User: The target is a TfoX N-terminal domain-containing protein from Alphaproteobacteria.

Target sequence: MQRFVAPLPETREVAIMAKAEPSAFVRHIQDELSDLGPVQIDRFFGGWAYVVADKRFAVSIKDRLYFRVDQALKDALITEGCQPFTYEKGGKTVVVHRFYEAPVDCLDDRDALLHWAGRALSAEDDELRG

Starting minibinder sequence: SERRAIREVQRELAREAEKGPYIDRAKFERLMQYLRDNGVDEDIVRELENIARFAEAPYEMAAHYLDMLLQ

The predicted pose of the binder on its target:
């Protein structure tokens, strides 16, 4: 009687990326944000989204923190000198206008972090203008 | 097989991104089901669904995410 030899599994590179654990940076931000409510994290674009009460209001990508903005928050973060999230595609820079990097003081000032994150949590689901 | 399915869906998402920002929800759901039918890890499919729900340019970002996985 013939037996089928089980095929070898696909390369583990894809499975390893999909199963990556949150970094110490992501877990630290999650913990610092806990005063806003229980913070869940979920995979997003090779990084992690932060969720409070079903609102996805921030993401970490390559251990850089970005807030999901409405127009008012976008304008405020631009005034602070913050830049939008970007990534490279075939030598072209793609700008993602919905996400702006957190002001640098958020990384070592919990009150600053909670201030800006609280505004992101309250942000409207608007269309960004111009 | 998993890698092949990912590559096929990546190419289709990139092709759709060239047509404009509109997302055809029915087509996207069929692509997600194709990935599931070919044994692609549910975490990958969920990440694509999150991109489609929350990204400004969902087809382009989803295609790029899959390209990163294939590298």
């Amino acid at each position: 009687m013939q037996r089928f030899v089980a095929p070898l599994p696909e390369t583990r590179e894809v499975a390893i990326m999909a199963k990556a654990e949150p970094s110490a940076f992501v877990r630290h931000i999650q913990d610092e944000l806990s005063d806003l409510g229980p913070v869940q994290i979920d995979r997003f674009f090779g990084g992690w989204a932060y969720v409070v009460a079903d609102k996805r209001f921030a993401v970490s990508i390559k251990d850089r923190l970005y807030f999901r903005v409405d127009q008012a928050l976008k304008d405020a973060l631009i005034t602070e000198g913050c830049q939008p999230f970007t990534y490279e595609k075939g030598g072209k820079t793609v700008v993602v206008h919905r996400f702006y990097e957190a002001p640098v003081d958020c990384l070592d000032d919990r009150d600053a972090l909670l201030h800006w994150a609280g505004r992101a949590l309250s942000a409207e689901d608007d269309e960004l203008r111009g | 097989s998993e890698r092949r399915a990912i590559r096929e869906v990546q190419r289709e998402l990139a092709r759709e991104a060239e047509k404009g920002p509109y997302i055809d929800r029915a087509k996207f759901e069929r692509l997600m089901q194709y990935l599931r039918d070919n044994g692609v890890d549910e975490d990958i499919v969920r990440e694509l669904e999150n991109i489609a729900r929350f990204a400004e340019a969902p087809y382009e970002m989803a295609a790029h995410y899959l390209d990163m996985l294939l590298q």

Advisor: All structures and changes in binding discussed here come from computation, not measurement.

User: What does Leu69Val do in the binder's fourth helix?

Advisor: Predicted binding is essentially unchanged, so the starting design remains the parent. Leucine rests against the target's Met17, while the shorter valine meets Val14 instead. Elsewhere, binder Asp43 loses its salt bridge to target Lys19. Trading one hydrophobic neighbor for another seems to make little difference here.

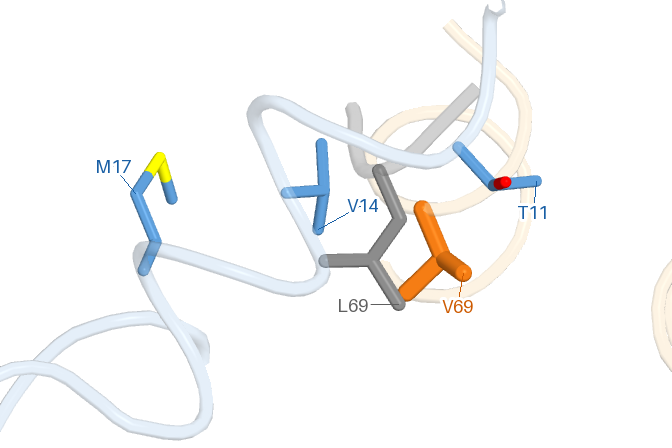
Leu69Val near target Thr11, Val14 and Met17, with the old side chain gray, the new one orange and target residues blue. Dashes in these pictures mark polar contacts in a single prediction; some don't hold up in repeat predictions, and the text doesn't count them.

User: And Glu47Asp, in the third helix?

Advisor: The modelled interaction gets much stronger, and this mutant becomes the parent. Glutamate packs against target Arg43 and Phe44 and hydrogen-bonds to the backbone of Phe45 and Gly46. Aspartate keeps all of that and also packs against Phe45. Being a carbon shorter, it may let the binder settle closer to this target loop.

The surroundings shift too. Binder Asp43 now forms a salt bridge with target Arg43, binder Tyr65 reaches target Gly46, and binder Arg53 no longer lies near the like-charged target Arg56. The salt bridges from binder Asp41 and Asp43 to target Lys19 disappear, apparently at an affordable cost.

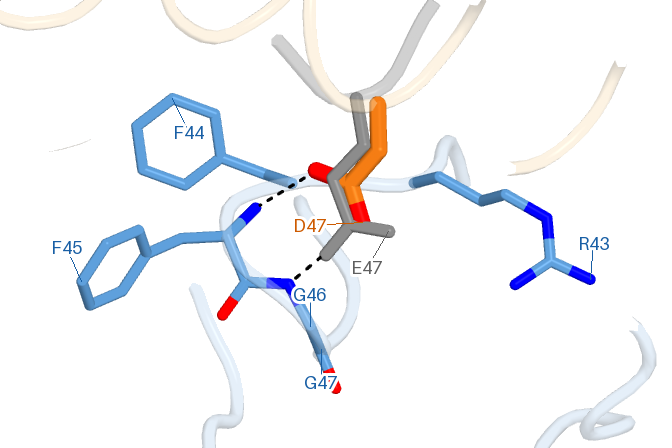
Glu47Asp with target Arg43, Phe44, Phe45, Gly46 and Gly47.

User: How does Asp43Glu fare in the same helix?

Advisor: It performs on a par with the parent in silico and is not kept. Either acid lies against the target's Arg43 and forms a salt bridge with it. The flexible arginine can presumably accommodate both lengths.

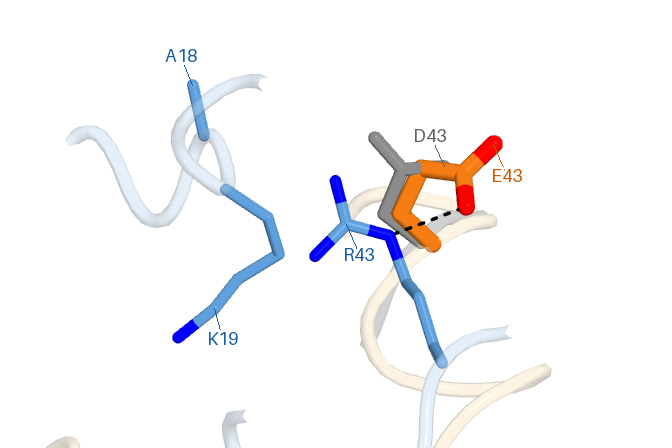
Asp43Glu beside target Ala18, Lys19 and Arg43.

User: What about Ile44Met, next door?

Advisor: Predicted binding is weaker, so isoleucine stays. It sits against Ala18 on a target helix, and methionine extends that contact to Val14. Binder Arg3 also picks up a salt bridge with target Glu10. These added contacts do not explain the decline, though a flexible methionine may cost more to hold in place than a compact isoleucine.

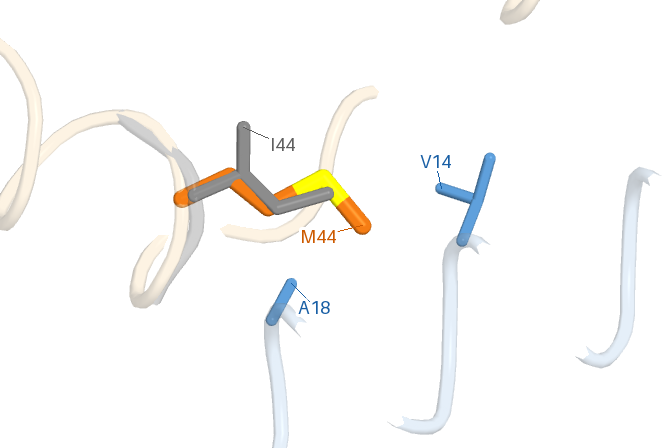
Ile44Met with target Val14 and Ala18.

User: What happens with Asn50Tyr, further along the third helix?

Advisor: The modelled interface deteriorates sharply, and the mutation is dropped. The binder's asparagine hydrogen-bonds to Asp42 and to the backbone of Arg43 on a target strand. With tyrosine, no reliable binding arrangement emerges, so its contacts are unknown. A large ring probably cannot fit where the small amide does or reproduce its hydrogen bonds.

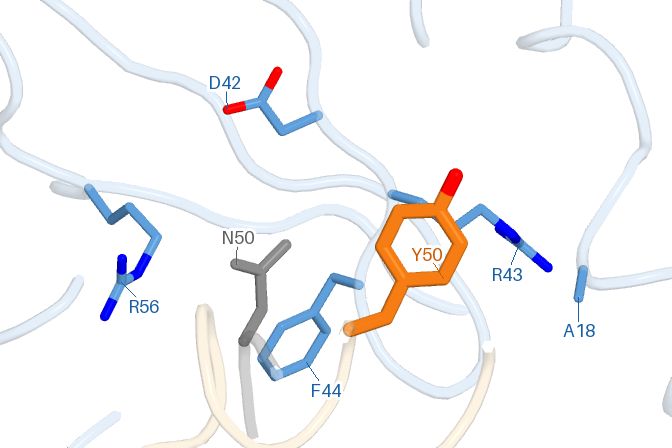
Asn50Tyr among target Ala18, Asp42, Arg43, Phe44 and Arg56.

User: And Phe54Val, at the end of that helix?

Advisor: This mutant underperforms badly in silico, so the parent stands. The binder's phenylalanine lies against target Arg56, and aromatic rings make good partners for arginine's flat, charged tip. The valine mutant cannot be placed on the target with confidence. Valine likely offers too little reach and surface to replace the ring.

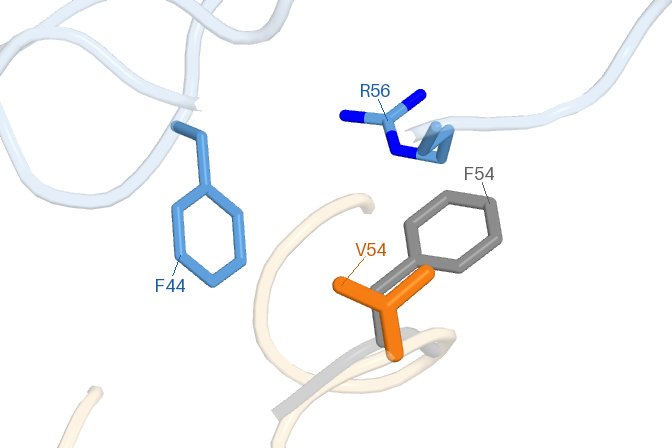
Phe54Val, overlaid on the parent's pose, with target Phe44 and Arg56.

User: What does Glu56Gly do in the binder loop that follows?

Advisor: Predicted binding is far weaker, and glutamate is retained. In the parent it packs against target Arg98 and forms a salt bridge with it, whereas the glycine mutant has no dependable docked structure. Glycine removes the charged side chain and also loosens the backbone, and either change could be responsible.

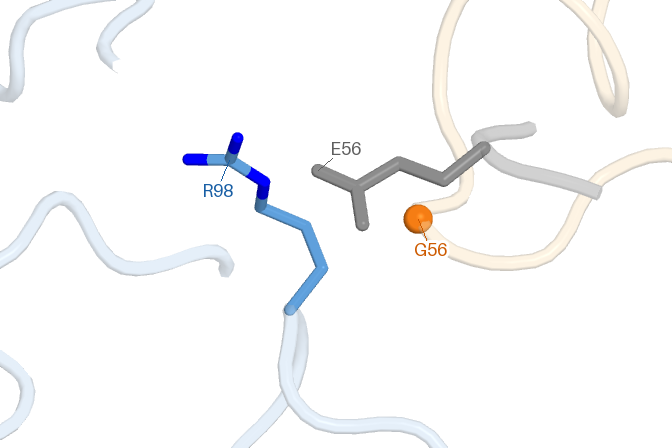
Glu56Gly with target Arg98.

User: How about Asp67Glu, in the fourth helix?

Advisor: It outperforms the parent in silico and takes its place. Neither acid makes a persistent contact with the target, so the contacts offer no explanation. Glutamate generally suits helices better than aspartate, and it may steady the helix that presents binder Met61, His64, Tyr65 and Met68 to the target.

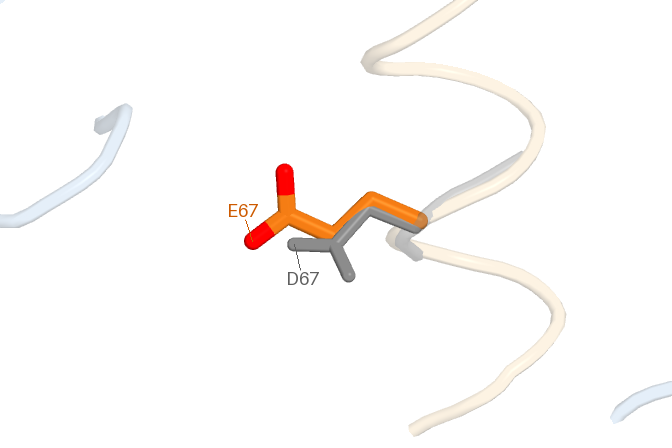
Asp67Glu, with no target residue near enough to be drawn.

User: Back in the loop, what comes of Glu56Ala?

Advisor: The modelled interaction gets much weaker, and the parent is unchanged. As with glycine, the complex is too uncertain to read new contacts from. Alanine does not loosen the backbone as glycine does, so the likelier cause in both mutants is losing the glutamate's packing and charge pairing with target Arg98.

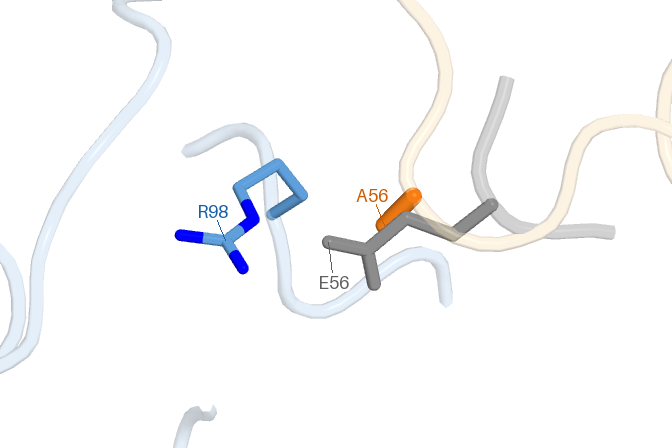
Glu56Ala with target Arg98.

User: And its neighbor, Ala55Ile?

Advisor: Here the modelled interface deteriorates greatly, so alanine stays. Alanine touches target Phe44, and isoleucine reaches Phe99 as well, while binder Phe54 gains contact with target Phe44 and Arg68. However, binder Glu56 stops packing against target Arg98, binder Tyr65 leaves target Gly46, and binder Arg53 comes near target Arg56 again. The bulkier side chain seems to push the surrounding interface out of its preferred fit.

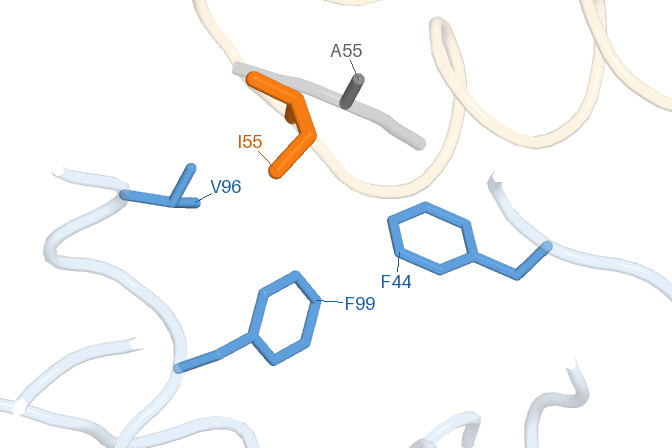
Ala55Ile with target Phe44, Val96 and Phe99.

User: What is the effect of Tyr65Trp, in the fourth helix?

Advisor: Predicted binding is much weaker, and the mutant is set aside. Tyrosine lies against target Phe45 and Gly46, and tryptophan keeps those contacts while adding Met17. Binder Phe54 also gains target Phe44 and Ala49. But binder Asp47 and Met68 both lose their packing on target Phe45, and the like-charge encounter between binder Arg53 and target Arg56 returns. The larger ring probably disturbs the close fit around Phe45.

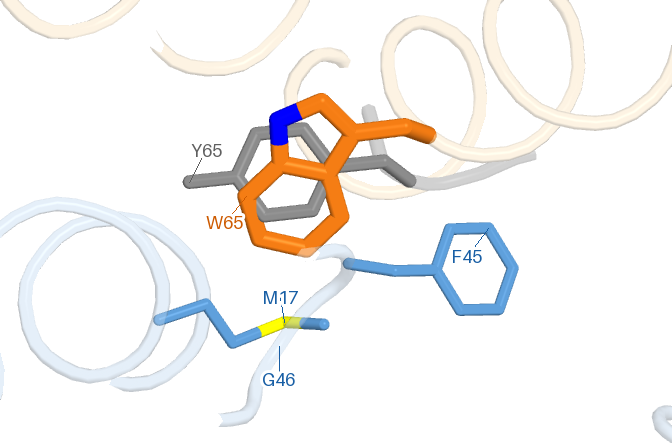
Tyr65Trp with target Met17, Phe45 and Gly46.

User: What about His64Asp, one residue earlier?

Advisor: The modelled interface improves, making this mutant the new parent. Histidine packs against target Phe45 and Tyr87. Aspartate gives up Phe45 but stays against Tyr87, hydrogen-bonds to it, and reaches target Lys89 with both packing and a salt bridge. A carboxylate plausibly suits a spot flanked by a hydroxyl and a positive charge.

Binder Asp47 also gains a salt bridge to target Arg43 and a hydrogen bond to the backbone of target Phe44. Meanwhile, binder Asp43 and Glu60 lose their salt bridges to target Arg43 and Lys89, respectively, and binder Met61 moves off Tyr87. The benefit may come from this whole rearrangement.

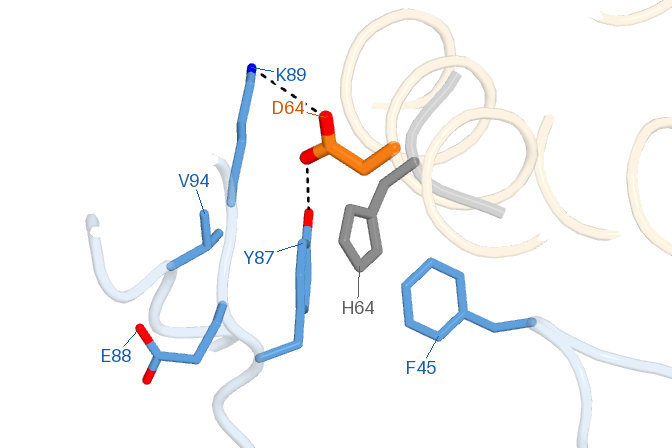
His64Asp among target Phe45, Tyr87, Glu88, Lys89 and Val94.

User: Does Tyr34Lys, in the second helix, change anything?

Advisor: Predicted binding holds about level, and the parent keeps tyrosine. Neither residue has a lasting contact with the target, which probably explains why such different side chains behave alike.

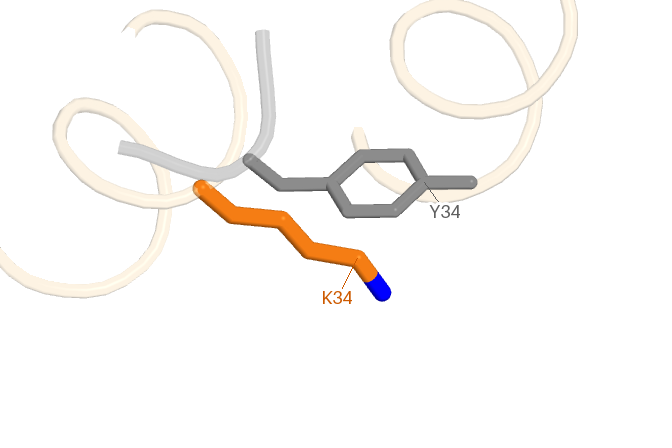
Tyr34Lys, with no target residue within drawing range.

User: What does Asp43Glu do in the current parent?

Advisor: Again the modelled interaction is about as strong as before, and the mutation is not adopted. The binder's aspartate now only grazes target Ala18, Lys19 and Arg43, while glutamate settles against Ala18. With binder Asp47 supplying the salt bridge to that arginine, this position looks peripheral.

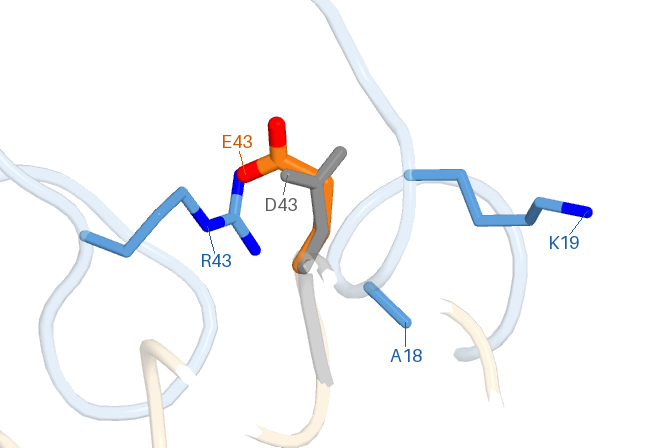
Asp43Glu near target Ala18, Lys19 and Arg43.

User: And Ile6Leu, in the first helix?

Advisor: The mutant roughly matches the parent in silico, so isoleucine remains. Neither side chain engages the target consistently, and the exchange preserves both size and hydrophobic character.

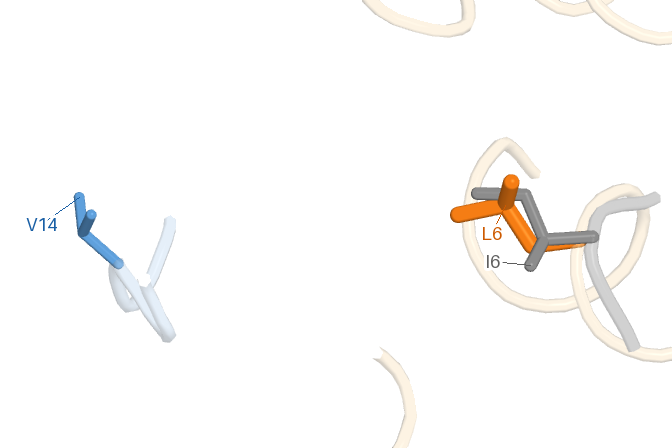
Ile6Leu with target Val14.

User: How does Arg4Glu turn out, in the same helix?

Advisor: The modelled interface shows no real change, and the parent is retained. The mutation reverses a charge, but neither arginine nor glutamate holds a contact with the target, so charge appears to matter little at this position.

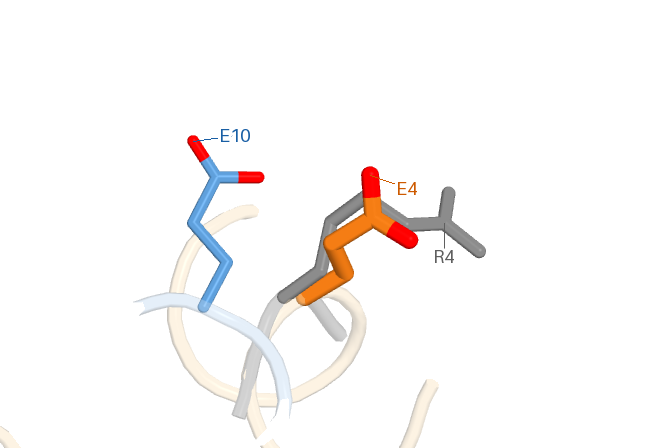
Arg4Glu with target Glu10.

User: Which design comes out best overall?

Advisor: The one carrying Glu47Asp/His64Asp/Asp67Glu. Its predicted binding is far stronger than the starting design's, and its interface is modelled with confidence.

Final sequence: SERRAIREVQRELAREAEKGPYIDRAKFERLMQYLRDNGVDEDIVRDLENIARFAEAPYEMAADYLEMLLQ

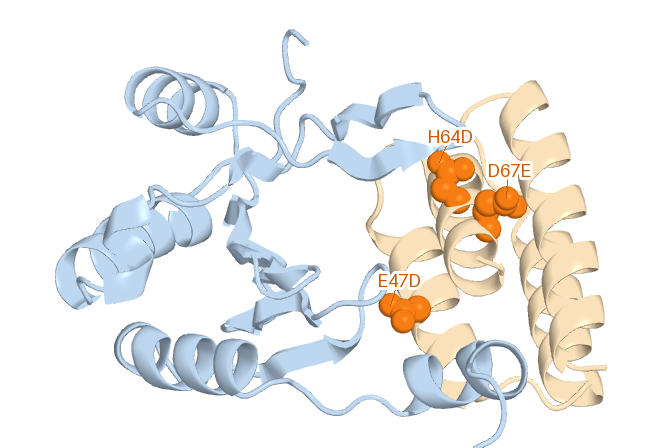
The final complex, with the target pale blue, the binder pale orange and side chains that differ from the start as orange spheres.

User: What does this target want from a binder?

Advisor: The predictions favor a close fit around the target's Arg43 to Gly46 segment, supplied by the binder's third and fourth helices. At binder position 47 they prefer a short acid, which hydrogen-bonds to the loop backbone and pairs with target Arg43. At 50 they favor asparagine's small amide, facing target Asp42 and the Arg43 backbone. Binder Ile51, Met61, Tyr65 and Met68 provide hydrophobic cover for target Phe45, though of these only Tyr65 is tested by mutation.

Around that center, the predictions favor an aromatic ring at binder position 54 against target Arg56, glutamate at 56 for target Arg98, and aspartate at 64 for target Tyr87 and Lys89. Isoleucine is preferred to methionine at 44, against target Ala18, and glutamate to aspartate at 67, perhaps for helix stability.

They argue against stripping down the side chains at binder positions 54 and 56, and against adding bulk at 50, 55 or 65. The substitutions tried at 4, 6, 34, 43 and 69 make little difference. Reaching additional target residues is no guarantee of stronger predicted binding, especially when it unsettles the fit around target Phe45 or Arg98.